# Substitutions in a nanobody against a Bacteroidales PqqD family protein

The surface this nanobody covers on its target, a PqqD family protein from Bacteroidales, has two parts. One is a set of strands and loops that mixes charged and hydrophobic side chains. The other is a neighbouring helical patch that presents tryptophan, leucine and arginine.

Target sequence: MRIKEEYKVREMAGEHIVVMQGRYGVDMTKVIALNETSLWLWNRLQGREFGTDDVRDLLLGEYDVDAETAERDAQAWVARLKTCNLVEE

Starting nanobody: EVQLVESGGGLVQPGGSLTLSCAASGFLVRDYRMAWYRQAPGKKRELVAGINTRGGLLYMDSVKGRFTISRDNAKNSVYLQMNSLRAEDTAVYYCATLVIFGYRQGITVRVPGLWGQGTLVTVSS

Backbone model:
């Protein structure tokens, strides 16, 4: 999967918000905000092909988490990107 | 009863100004993220401007510098000051609450909760 290239992250009022062509949200009605960890993952994965294993490995390499927690959190993060329509297969 | 009532729409010439008002009843605007959306003929409803509970502001790029969202807690109202209006700003404008559902992985989604009925803005010569 790949993060859609039309989506970028902008810092506004202390928040990191996903934008598309100067508009906010995926379908123009939703606002999507990323915390520090999600922003870090986004910046590491944007512009490249990746899978859930890549997200898990990034979490294991950066954070003090066990493998089961990293796998669960990676799956949940990827699922959220998919439900927000932020990735292409 | 919980509702939002928009007013202040009308016909205006290009370059003109309008102030939209949104009066809330049944809840306090100070406790909610508030937004203005618009829907042009044949298009999807889109977020124009937002204001969070701490006064943080959000604008779509095409209106930044021309539109100002504000909140008056004493009047329990939200406003959209629209300046330098263009034909492309022609739409029905909706006031809305934004509700949050958060995710443990730090991707927060804000969606419209309560809507008003809308007020029409027509920008035409």
């Amino acid at each position: 999967m790949r993060i859609k290239e039309e989506y970028k992250v902008r810092e506004m009022a202390g928040e990191h918000i996903v934008v598309m062509q100067g508009r906010y949200g995926v379908d123009m009605t939703k606002v999507i905000a990323l915390n520090e960890t999600s922003l870090w993952l986004w910046n590491r994965l944007q512009g490249r092909e990746f899978g859930t294993d890549d997200v898990r490995d990034l979490l294991l390499g950066e954070y003090d988490v066990d493998a089961e927690t990293a796998e669960r959190d990676a799956q949940a993060w990827v699922a959220r990107l998919k439900t927000c329509n932020l990735v292409e297969e | 009863e919980v509702q939002l009532v928009e007013s202040g729409g009308g016909l205006v010439q290009p370059g003109g100004s309008l102030t939209l008002s949104c009066a809330a009843s049944g809840f306090l605007v100070r406790d909610y993220r508030m937004a203005w959306y618009r829907q042009a003929p044949g298009k999807k409803r889109e977020l124009v401007a937002g204001i969070n509970t701490r006064g943080g502001l959000l604008y779509m790029d095409s209106v930044k510098g021309r539109f100002t969202i504000s909140r008056d807690n004493a009047k329990n109202s939200v406003y959209l000051q629209m300046n330098s209006l263009r034909a492309e700003d022609t739409a029905v404008y909706y006031c809305a609450t934004l509700v949050i559902f958060g995710y443990r992985q730090g991707i927060t989604v804000r969606v419209p909760g309560l809507w008003g009925q809308g007020t029409l803005v027509t920008v035409s010569s």

Residues are numbered sequentially along each chain, rather than by an antibody scheme. All structures and binding outcomes here are computed, and none has been checked by experiment. Each round alters the working design, meaning the best variant so far, and is judged against it.

## Round 1: Y103→F

If the binder undergoes Y103→F, its complex with the target is predicted to form less readily. This CDR3 tyrosine has no steady target contact, yet removing its hydroxyl leaves the binder without a reliable placement. The contacts do not explain the loss, and Y103 stays.

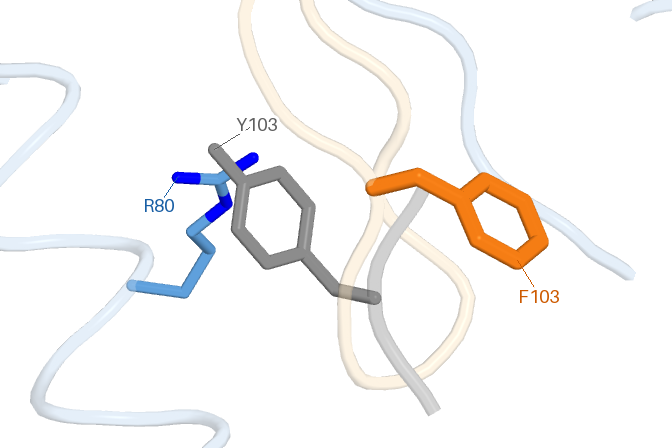
Y103→F near target R80, with the old side chain gray, the new one orange and target residues blue. Only one of the repeated predictions is pictured each time, with dashes for its possible hydrogen bonds; the description keeps to bonds found in a majority of the models.

## Round 2: L58→Q

L58→Q is computed to be unfavorable for binding. The CDR2 leucine rests against target M12, Y24 and V31, whereas the glutamine variant cannot be positioned with confidence. A polar amide probably suits this greasy patch less well, and the leucine remains.

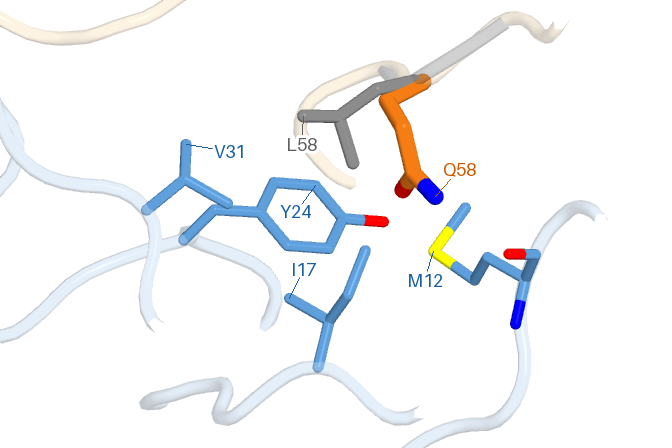
L58→Q laid onto the earlier design's pose, with target M12, I17, Y24 and V31.

## Round 3: R104→E

The modelled interaction of the R104→E variant gains a great deal of strength over the working design. The CDR3 arginine sits close to target R72, a like charge, while the glutamate lies against target R80. The likely benefit is that an acid replaces a base beside a positive surface.

Other contacts shift too. Binder R33 gains a salt bridge to target E15, and binder L47 exchanges its backbone bond to target M28 for one to Q21, also settling against V19. Binder E46 loses target M28, and binder L58 loses target V31. E104 is carried forward.

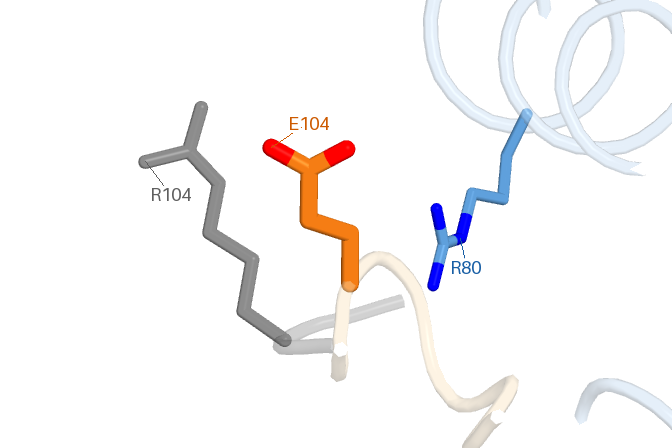
R104→E beside target R80, with the old binder laid onto the new pose.

## Round 4: Y32→N + G56→Y

In the Y32→N + G56→Y variant, predicted recognition of the target is far poorer. Y32 in CDR1 has no lasting target contact, and G56 in CDR2 only grazes target M12 and A13. The variant has no dependable pose. A tyrosine at 56 may crowd the target, but neither substitution is tested alone, and both are dropped.

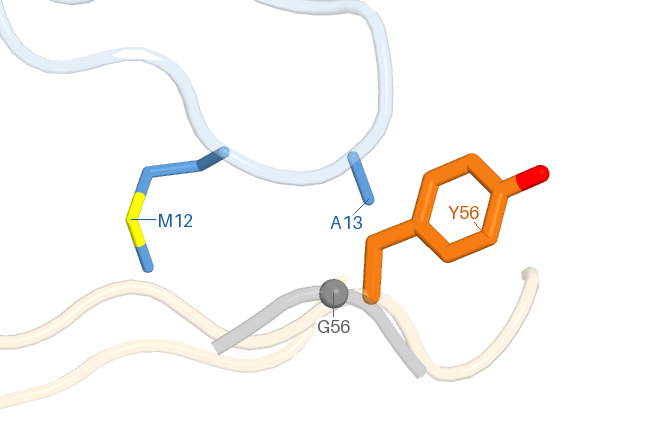
G56→Y with target M12 and A13.

## Round 5: R33→E

Set against the working design, the R33→E variant shows inferior computed binding. R33 in CDR1 forms a salt bridge with target E15, while the glutamate finds no stable partner and may be repelled by that acid. Binder R110 picks up a bridge to E15, but binder K44 loses contact with target M28. The substitution is not kept.

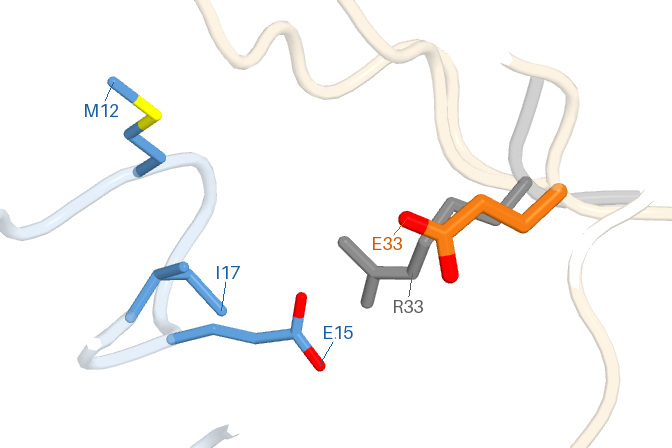
R33→E with target M12, E15 and I17.

## Round 6: E104→H

With E104→H, the complex is expected to form far less readily. The CDR3 glutamate lies against target R80, and with histidine no convincing arrangement emerges. Since glutamate outranks both arginine and histidine, the negative charge itself probably helps. E104 stays.

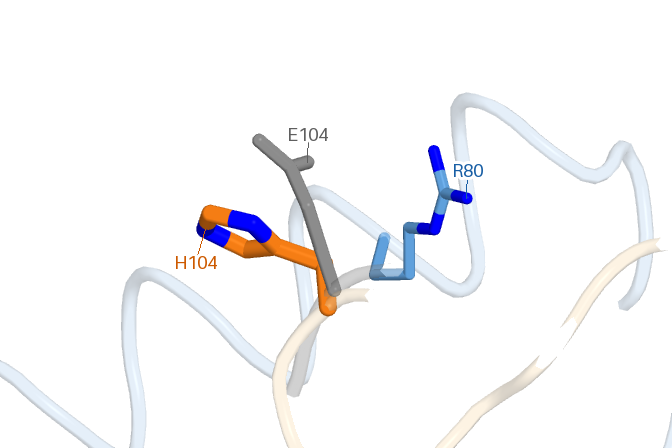
E104→H with target R80.

## Round 7: T108→W

T108→W is predicted to be strongly unfavorable for binding. T108 in CDR3 pairs backbone to backbone with A33 on a target strand, and the tryptophan variant has no trustworthy placement. The β-branched threonine may support an extended chain, or the indole may not fit. Threonine is retained.

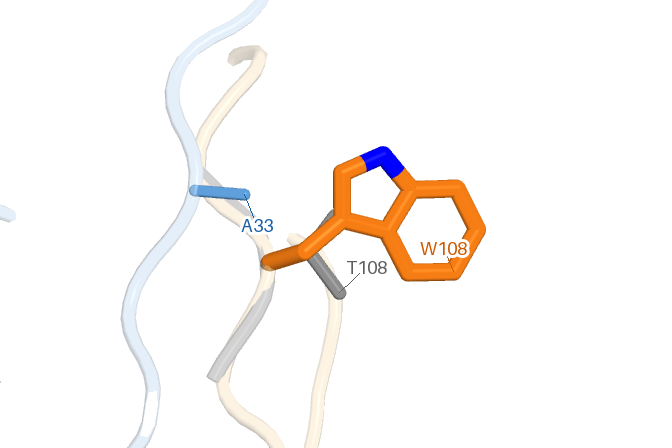
T108→W with target A33.

## Round 8: P112→H

The modelled interaction of the P112→H variant loses much strength against the working design. This CDR3 proline leans on target T29, while histidine leaves the pose unresolved. The proline ring plausibly supplies both a compact contact and a restrained backbone, and it stays.

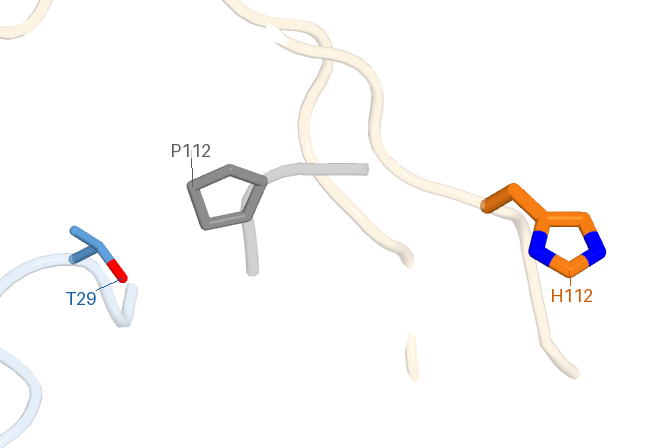
P112→H laid onto the earlier design's pose, with target T29.

## Round 9: I107→T

In the I107→T variant, computed recognition is far poorer than in the working design. I107 in CDR3 nestles among target L34, W77 and R80, with a backbone hydrogen bond to R80. The variant cannot be placed reliably, presumably because the smaller, polar threonine fills this largely hydrophobic site poorly. Isoleucine is kept.

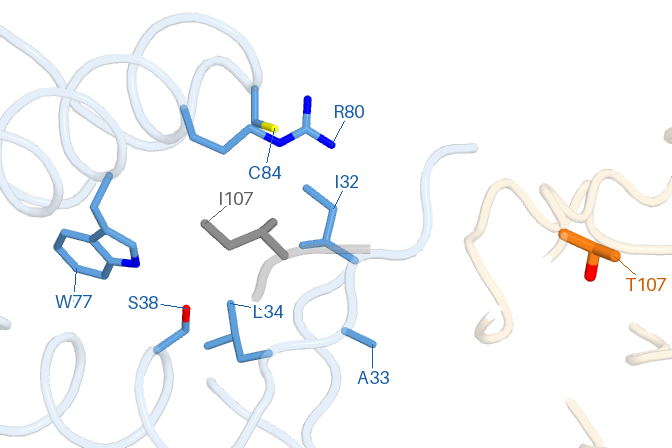
I107→T laid onto the earlier design's pose, among target residues including L34, W77 and R80.

## Round 10: V109→I + V111→Y

Compared with the working design, V109→I + V111→Y gives far inferior predicted binding. In CDR3, V109 rests on target K30 and V111 just brushes it. Enlarging both leaves no well-defined complex, which suggests limited room, although either change could be responsible. Both valines remain.

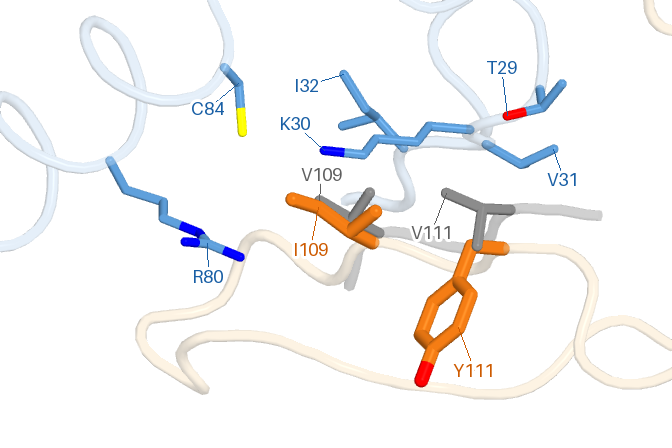
V109→I + V111→Y with target residues including T29, K30, V31 and I32.

## Round 11: Q105→A

If the binder takes Q105→A, the complex is predicted to form more readily. At this CDR3 position, both residues hydrogen-bond through the backbone to target S38 and sit against target A76, W77 and R80. The unchanged contacts do not explain the gain, though a methyl group may fit the helix without the cost of ordering a long polar side chain. A105 joins the working design.

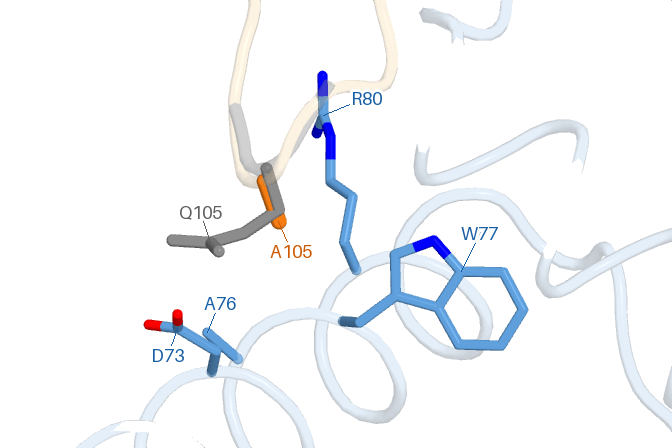
Q105→A with target D73, A76, W77 and R80.

## Round 12: G102→K

G102→K is computed to be highly unfavorable for binding. The backbone of this CDR3 glycine hydrogen-bonds to target R80, and the lysine variant finds no secure pose. Lysine may repel the arginine or disallow a turn that glycine permits. G102 stays.

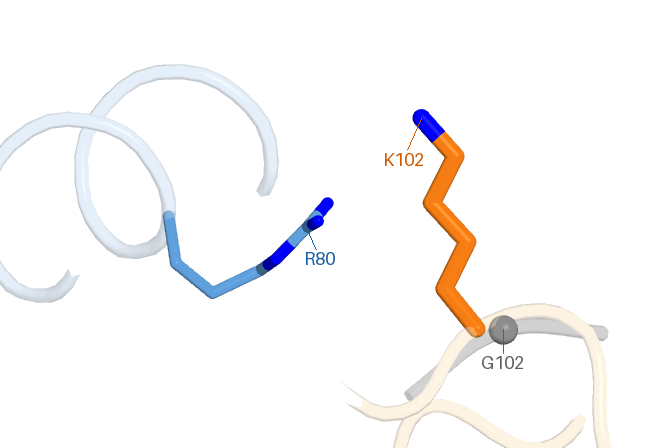
G102→K with target R80.

## Round 13: G106→V

The G106→V variant's modelled interaction is far weaker than the working design's. G106 in CDR3 hydrogen-bonds to the backbone of target N35 and to target S38, whereas with valine the binder's position is uncertain. So close an approach probably leaves no space for a branched side chain, and glycine is retained.

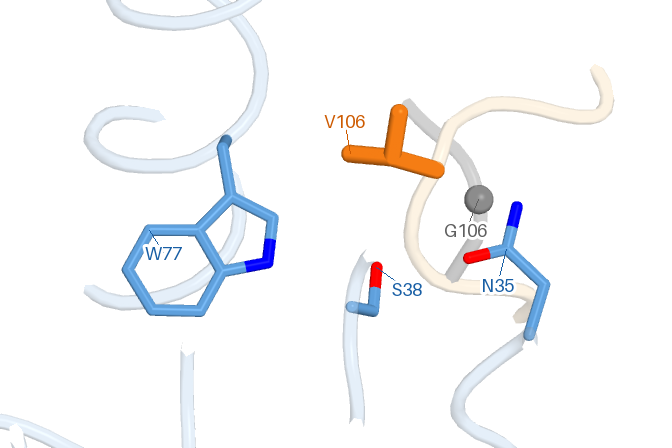
G106→V with target N35, S38 and W77.

## Round 14: R33→H + L58→T

In the R33→H + L58→T variant, predicted recognition is much poorer. The pair replaces the CDR1 arginine that bridges to target E15 and the CDR2 leucine that now lies on target R10 and M12. No credible pose results. The loss agrees with round 2, where a polar residue at 58 also does worse, but the two effects cannot be separated. Neither is kept.

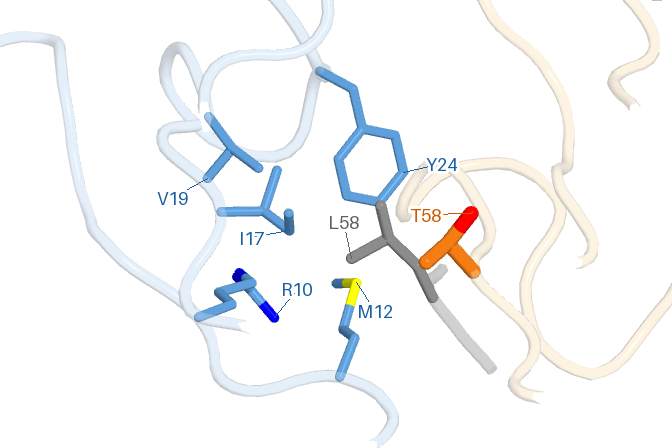
L58→T with target R10, M12, I17, V19 and Y24.

## Round 15: R33→F + F101→E

Set against the working design, the R33→F + F101→E variant shows superior computed binding. In CDR1, position 33 trades its salt bridge with target E15 for packing against target M12. In CDR3, where F101 has no steady partner, E101 forms a salt bridge with target K30.

Binder R110 also takes over the bridge to E15, and binder V111 settles onto K30. The ring on methionine and the new charge pair are both plausible gains, but neither substitution can be credited alone. Both are carried forward.

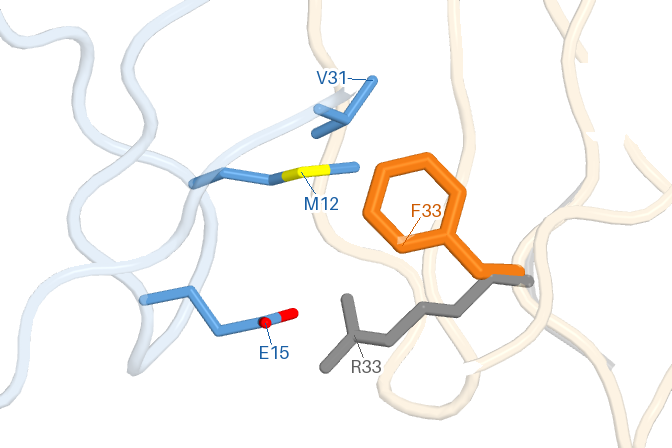
R33→F with target M12, E15 and V31.

## Round 16: A105→Y

With A105→Y, the complex is expected to form less readily. The CDR3 tyrosine keeps the backbone bond to target S38 and the contact with A76, but loses target W77 and R80. Alanine outranks both glutamine and tyrosine, so a small residue seems to seat best on this helix. A105 stays.

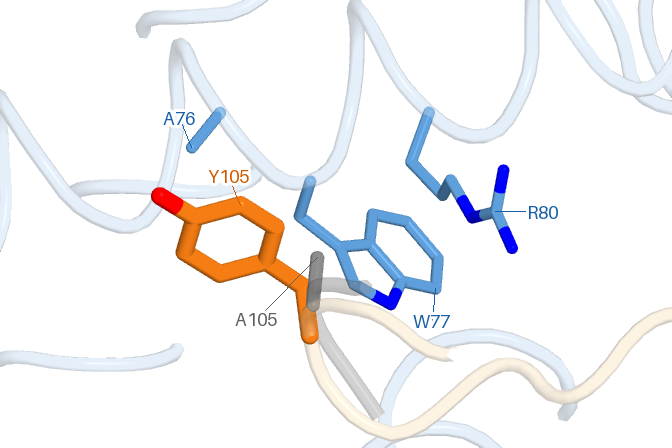
A105→Y with target A76, W77 and R80.

## The final design

The best design overall is that of round 15, carrying R33→F + F101→E + R104→E + Q105→A. Its predicted binding is far better than the starting nanobody's, and its interface is modelled with confidence.

Final sequence: EVQLVESGGGLVQPGGSLTLSCAASGFLVRDYFMAWYRQAPGKKRELVAGINTRGGLLYMDSVKGRFTISRDNAKNSVYLQMNSLRAEDTAVYYCATLVIEGYEAGITVRVPGLWGQGTLVTVSS

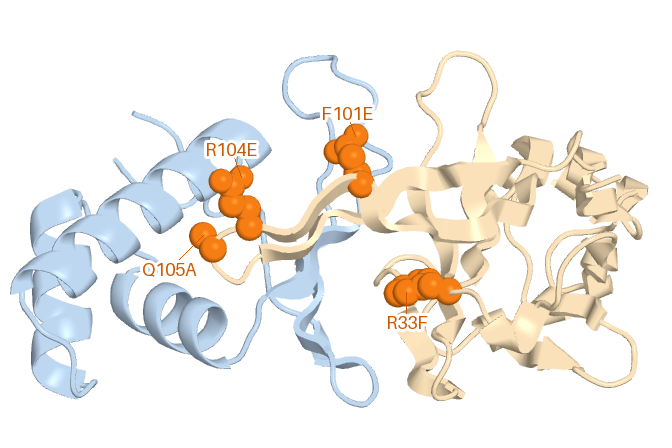
The final complex, with the target pale blue, the binder pale orange and side chains that differ from the start as orange spheres.

## What this target wants from a binder

The predictions favor a CDR3 that runs along the target's backbone, with binder G106, T108 and R110 bonding to target N35, A33 and V31, respectively. At the helical patch they prefer glycine at binder positions 102 and 106, a small residue at 105, and a hydrophobic I107 against target L34, W77 and R80.

They also favor complementary charges, most clearly an acid at binder 104 near target R80. The final model pairs binder E101 with target K30, binder R110 with target E15, and framework D61 with target K8 and R10. Hydrophobic F33 and L58 on the binder cover target M12. F33 and E101 are supported only as a pair, however, and D61 and R110 are never varied.

The predictions argue against positive charge at binder 102 or 104, an acid at 33, polar residues at 58 or 107, and added bulk at 105, 106, 108 or 112, or at 109 and 111 together. They also favor keeping binder Y103, which shows that a residue with no steady target contact is not necessarily free to change.